Student: The target is ribosomal RNA small subunit methyltransferase H: MTKVNEPAISPIHVPVMSTEAIEGLGLTPGGAYIDCNVGEGGHADAIFRAGDDVSVLGIDLDDTALNFARLRLADYTDRLELAQSNFSELAHIAGGGLFEGVLFDLGVSSLQLDTPERGFSFRNEAALDMRFDPQTELTAYDIVNHYQERELAAVIREYGEEPRARSIARAIINRRRITTTTELADVVKRAVNWSTRSRVHPATRTFQALRIAVNGELDNLEKGLMAAIQALRPNGRLVVLSYHSLEDRVVKNVMRREASECICPPGLPICVCEHTPTLSLINRRVITPSDEEIRSNPRARSAKLRIAQRI

The starting design is a 64-residue minibinder: NRRRRRRREREFEKARRALRKFNFAMVRLRFRNRNGGKFSDKLLEQFVRTFRELRKELRAFLKA

How does it sit?

Tutor: Its first helix lies across the target's strands and neighbouring loops. Binder F24, V27 and F31 cover a patch including target A32, V56, I93 and F99, while basic side chains pair with target D52, D53, E81 and E100. All structures and outcomes here are computed predictions, untested by experiment.

Student: The first candidate is R17A/K63A. Binder R17 touches target P29 and forms salt bridges with D52 and D53; binder K63 has no stable contact. Would it bind better or worse than the start?

Tutor: Worse, by prediction. A17 keeps P29 but loses both salt bridges, a plausible cost, though the changes aren't separated. The start remains the parent sequence, our best so far.

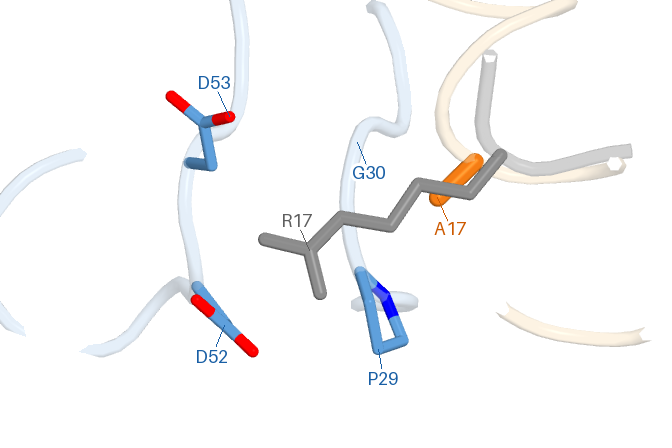
R17A beside target P29, D52 and D53, with the old side chain gray, the new orange and target residues blue. Here and below, any dashes link polar atoms that lie close in one sampled model; only those that persist from model to model count as bonds in the text.

Student: Binder V27 touches target F99, and binder F31 lies against target E81, A83 and I93. If I drop V27W/F31Y, do I miss a better binder?

Tutor: Yes, it is predicted to bind better and becomes the parent sequence. W27 spreads over target L57, E81, I93, A94, L98 and F99 and hydrogen-bonds to the I93 backbone, while Y31 keeps the same partners. The indole probably fills space valine leaves empty.

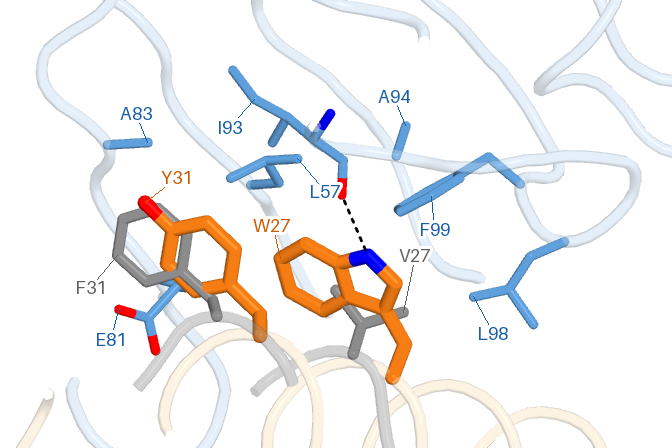
V27W/F31Y among target L57, E81, I93 and F99.

Student: Binder R28 bonds to the backbone of target T77, D78 and L80 and pairs with E81. Would R28K make binding worse or better?

Tutor: Neither, in the model, so R28 stays. Lysine keeps the T77 and L80 bonds, suggesting the salt bridge is dispensable.

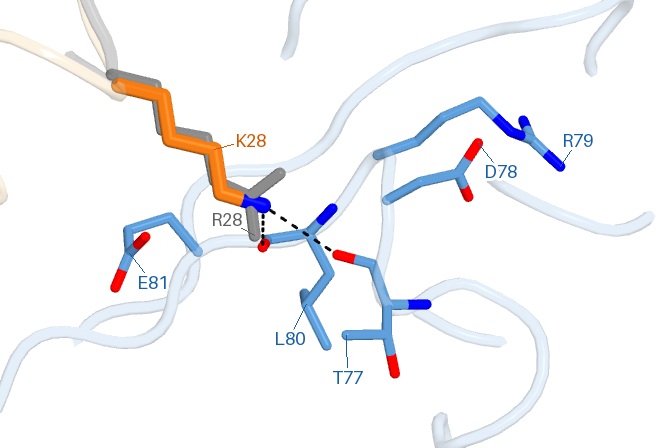
R28K near target T77, D78, L80 and E81.

Student: Binder R32 also forms a salt bridge with target E81. How does R32H compare with the parent sequence?

Tutor: Predicted binding improves, and it carries forward. H32 hydrogen-bonds to E81 and rests against it; the compact ring may fit more snugly than flexible arginine.

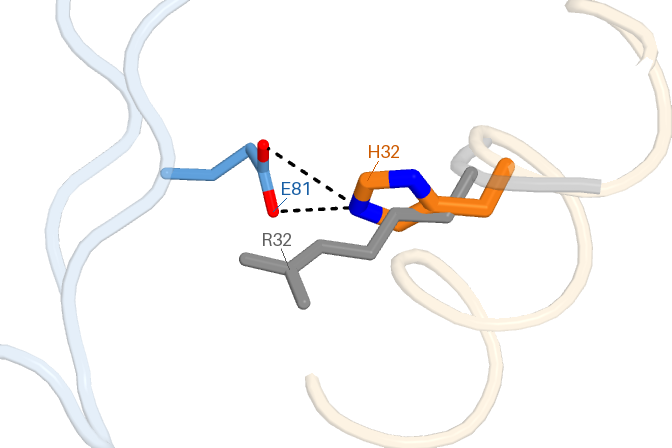
R32H beside target E81.

Student: W27V removes the ring contacting target L57, E81, I93, L98 and F99. Would skipping it lose a better binder?

Tutor: No, computed binding falls sharply. Valine reaches only F99 and cannot make the bond to the I93 backbone. This single change shows how much W27 contributes.

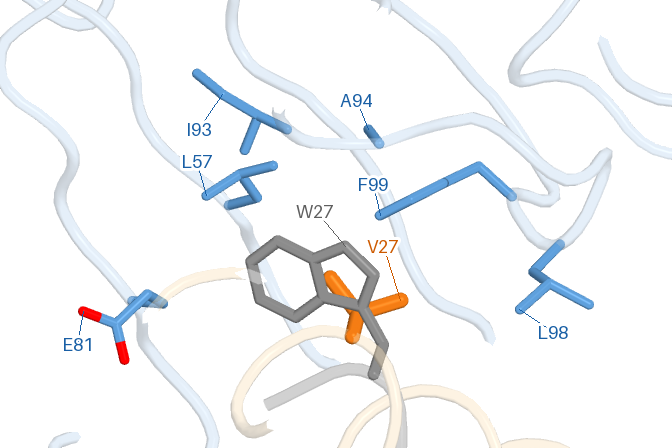
W27V among target L57, I93, L98 and F99.

Student: Suppose we make R28Q, where arginine engages target E81 and the D78 and L80 backbone. Worse or better?

Tutor: About the same is expected, so the parent sequence stands. Glutamine just hydrogen-bonds to E81, so positive charge seems optional here.

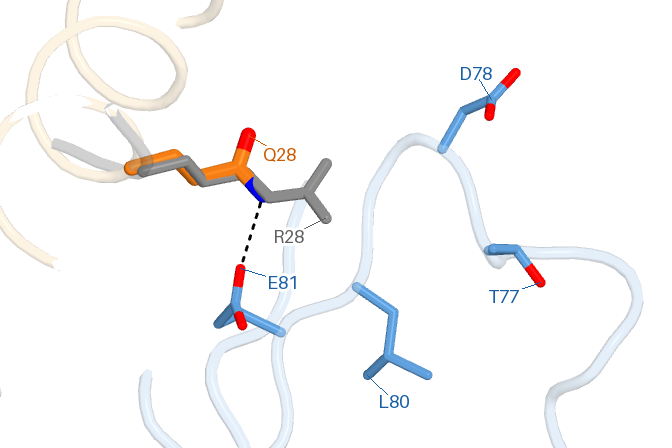
R28Q near target D78, L80 and E81.

Student: Binder R20 touches target T28, G30 and G31, bonds to the P29 backbone and pairs with E100. Binder R49 grazes target D78. Is R20N/R49K better or worse?

Tutor: Neither, by prediction, and it isn't kept. N20 touches G30 and hydrogen-bonds to target R233, perhaps offsetting the lost contacts. K49 has no lasting partner.

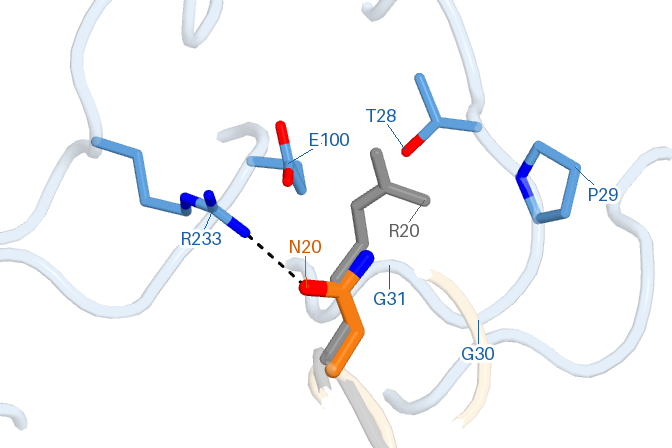
R20N beside target P29, G30, E100 and R233.

Student: R20F/F24M replaces that same arginine and the ring lying on target A32, S55, V56 and F99. Would omitting it be a loss?

Tutor: No, it is predicted to bind far worse, and the model cannot place it reliably. Lost polar bonds, lost aromatic packing or both could be responsible.

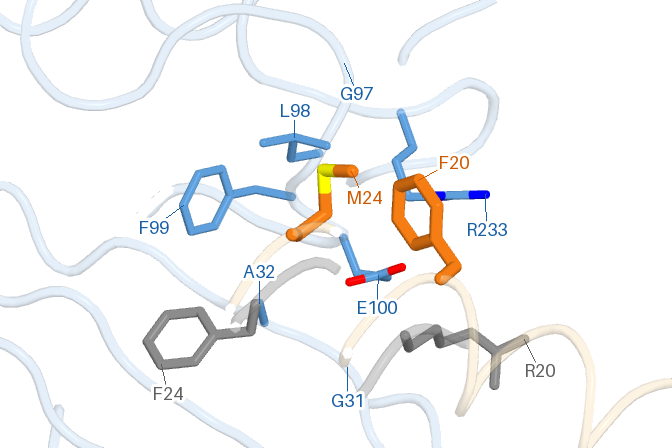
R20F/F24M laid onto the parent sequence's pose, near target A32, F99 and E100.

Student: Binder R34 hydrogen-bonds to the backbone of target H92. Would R34H hurt or help?

Tutor: It hurts modelled binding. Histidine finds no stable contact, probably because it lacks arginine's reach.

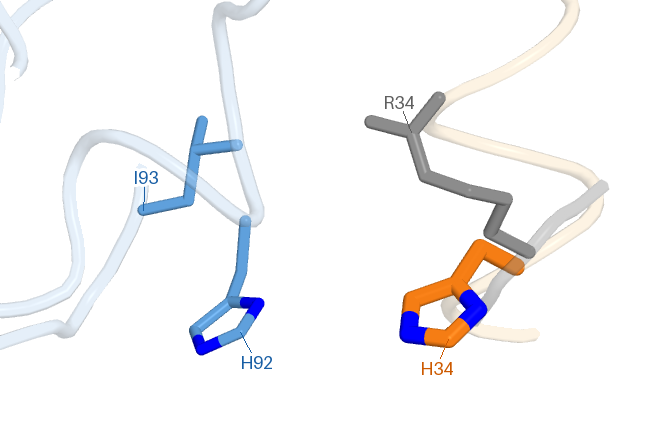
R34H near target H92 and I93.

Student: Binder Y31 rests on target E81 and I93. Does Y31V bind better or worse?

Tutor: Far worse, the prediction says, with no dependable placement to inspect. Both phenylalanine and tyrosine pack here, so I infer that valine is too small to cover this surface.

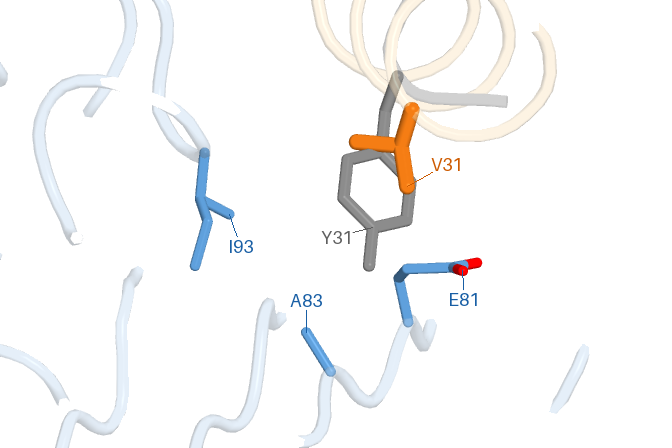
Y31V beside target E81, A83 and I93.

Student: W27Y swaps the ring that sits among target L57, I93 and F99 and bonds to the backbone. Do I miss anything by dropping it?

Tutor: No, expected binding is much weaker, and its placement is uncertain. Being aromatic apparently isn't enough; the indole's size and the position of its NH may both matter.

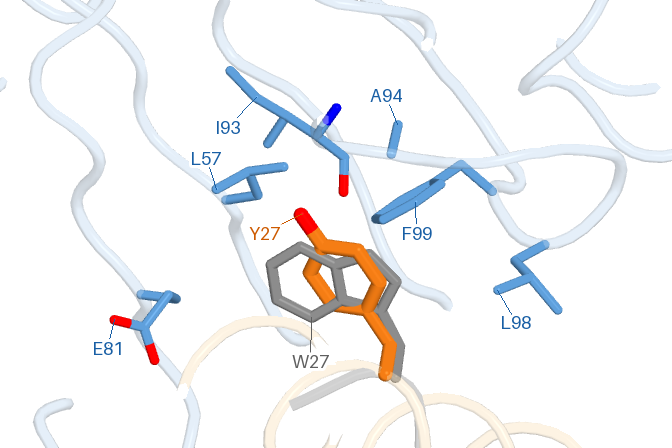
W27Y laid onto the parent sequence's pose, near target L57, I93 and F99.

Student: Consider R17A/K21R/R28K. Binder R17 contacts target P29, D52 and D53; binder K21 touches target G30 and pairs with D53; binder R28 engages target D78, L80 and E81. Worse or better?

Tutor: Better in the model, making it the parent sequence. A17 keeps only P29, R21 keeps lysine's partners, and K28 bonds to the target's T77 and L80 backbone. Earlier, R17A was part of a weaker candidate and R28K was neutral, which hints at K21R, but nothing isolates it and the contacts don't explain the gain.

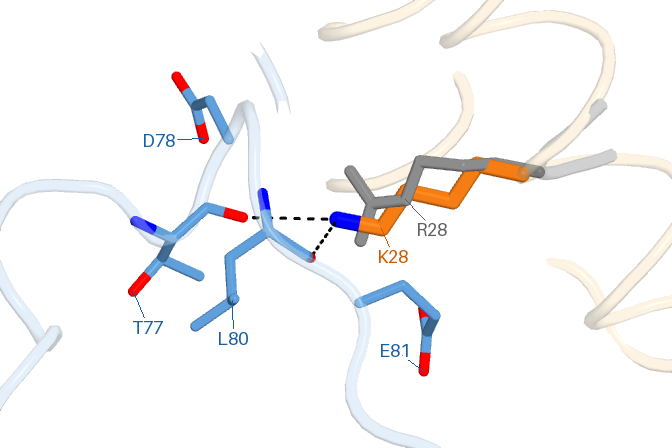
R28K near target T77, D78, L80 and E81.

Student: Binder N23 leans on target L98, and binder K42 has no regular partner. Where does N23R/K42R stand against the parent sequence?

Tutor: Its predicted binding is worse. R23 adds a bond to the L98 backbone and a salt bridge with target E100, but approaches the positive target R233; R42 stays free. Binder W27 and R34 also lose their bonds to target A94 and H92. Repulsion or a shifted fit may outweigh the additions.

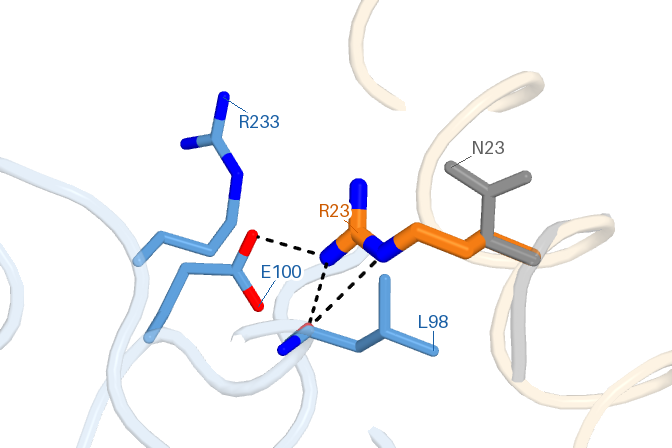
N23R beside target L98, E100 and R233.

Student: Binder R21 touches target G30 and pairs with D53. If I leave out R21L, am I passing up a better binder?

Tutor: No, modelled binding drops steeply. Leucine touches both residues but cannot form the salt bridge, and binder W27 loses target A94. This acidic spot seems to need a positive partner.

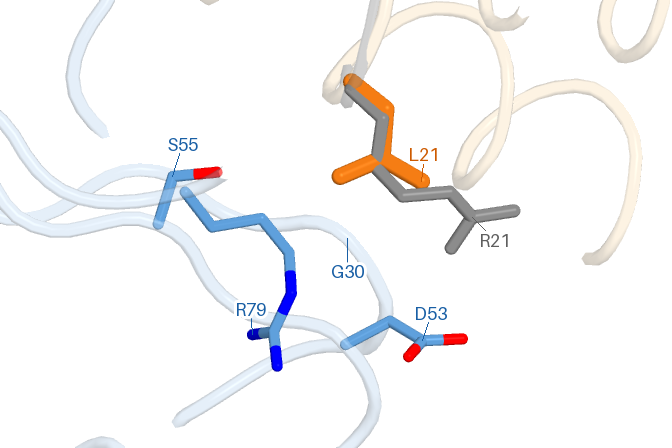
R21L near target G30, D53, S55 and R79.

Student: Binder R59, on the second helix, makes no lasting contact. Would R59A weaken or strengthen binding?

Tutor: Neither, as computed, and it isn't adopted. Alanine also stays clear of the target, which likely explains the tie.

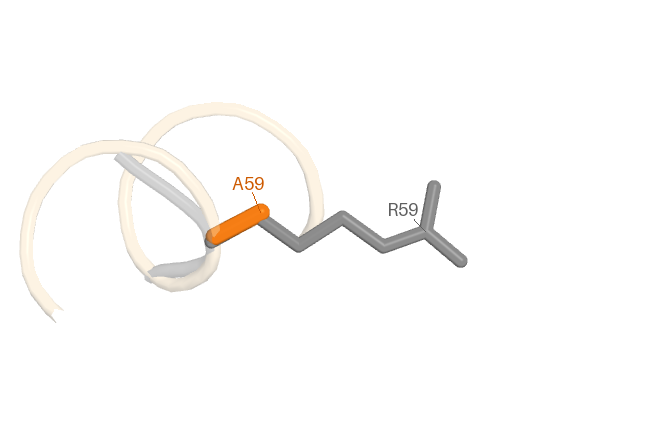
R59A, with no target residue close enough to draw.

Student: Binder N23 touches target L98, and binder K28 bonds to the target's T77 and L80 backbone. Is N23S/K28R better or worse?

Tutor: Worse, by prediction. R28 regains target D78 and E81, but S23 only brushes L98 and binder R34 loses target H92. Since lysine and arginine tied earlier, I suspect the serine, though it isn't isolated.

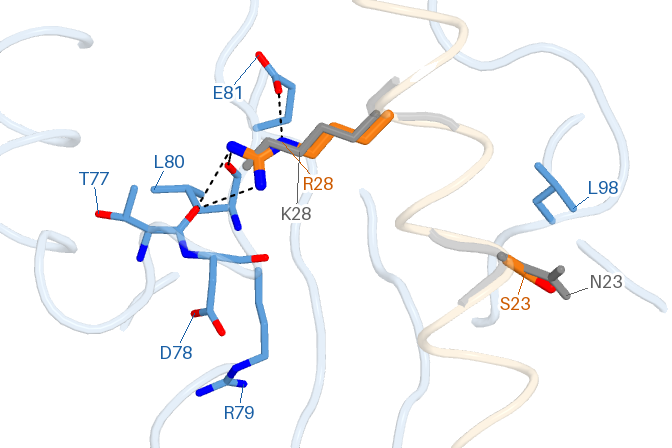
N23S/K28R near target D78, L80, E81 and L98.

Student: In H32R/N35F/K42R, the histidine bonds to and rests on target E81, while binder N35 and K42 lack stable partners. Would discarding it cost me an improvement?

Tutor: No, expected binding declines. R32 trades those contacts for a salt bridge, F35 finds no partner, and R42 skims target T77 and D78 as binder R49 loses its pairing with D78. Undoing R32H is a likely cause, though the others may contribute.

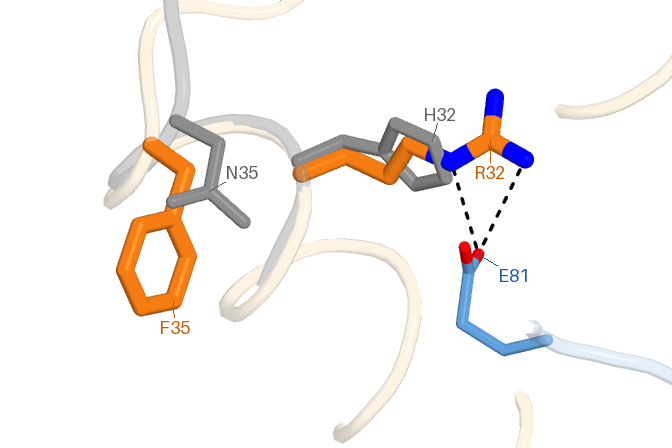
H32R/N35F with target E81.

Student: Which design is best overall?

Tutor: The one carrying R17A/K21R/V27W/R28K/F31Y/R32H, predicted to bind far better than the start, with a confidently modelled interface: NRRRRRRREREFEKARAALRRFNFAMWKLRYHNRNGGKFSDKLLEQFVRTFRELRKELRAFLKA

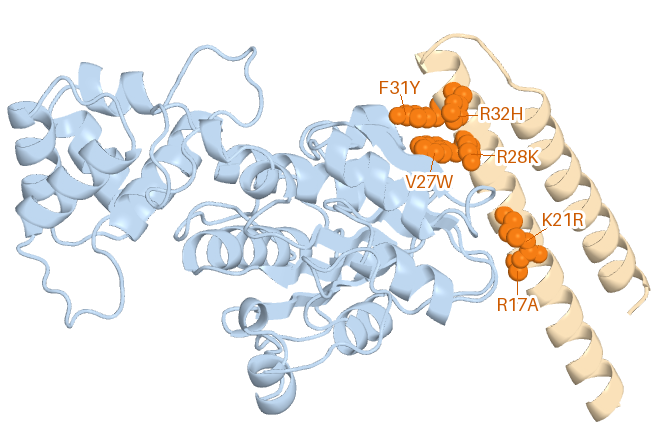
The final complex, with the target pale blue, the binder pale orange and side chains that differ from the start as orange spheres.

Student: So what does this target want from a binder?

Tutor: The predictions favor an aromatic face on the binder's first helix: tryptophan at 27 against target L57, I93 and F99, a ring at 31, and probably F24, although it is never changed alone. Around these they favor a positive residue at 21 for target D53, histidine at 32 for target E81, and a long arginine at 34 for the target's H92 backbone. Binder position 28 accepts arginine, lysine or glutamine.

They disfavor valine or tyrosine at 27, valine at 31 and leucine at 21. Binder N23 seems best left alone, though that evidence comes from paired changes. An extra salt bridge does not by itself guarantee better predicted binding.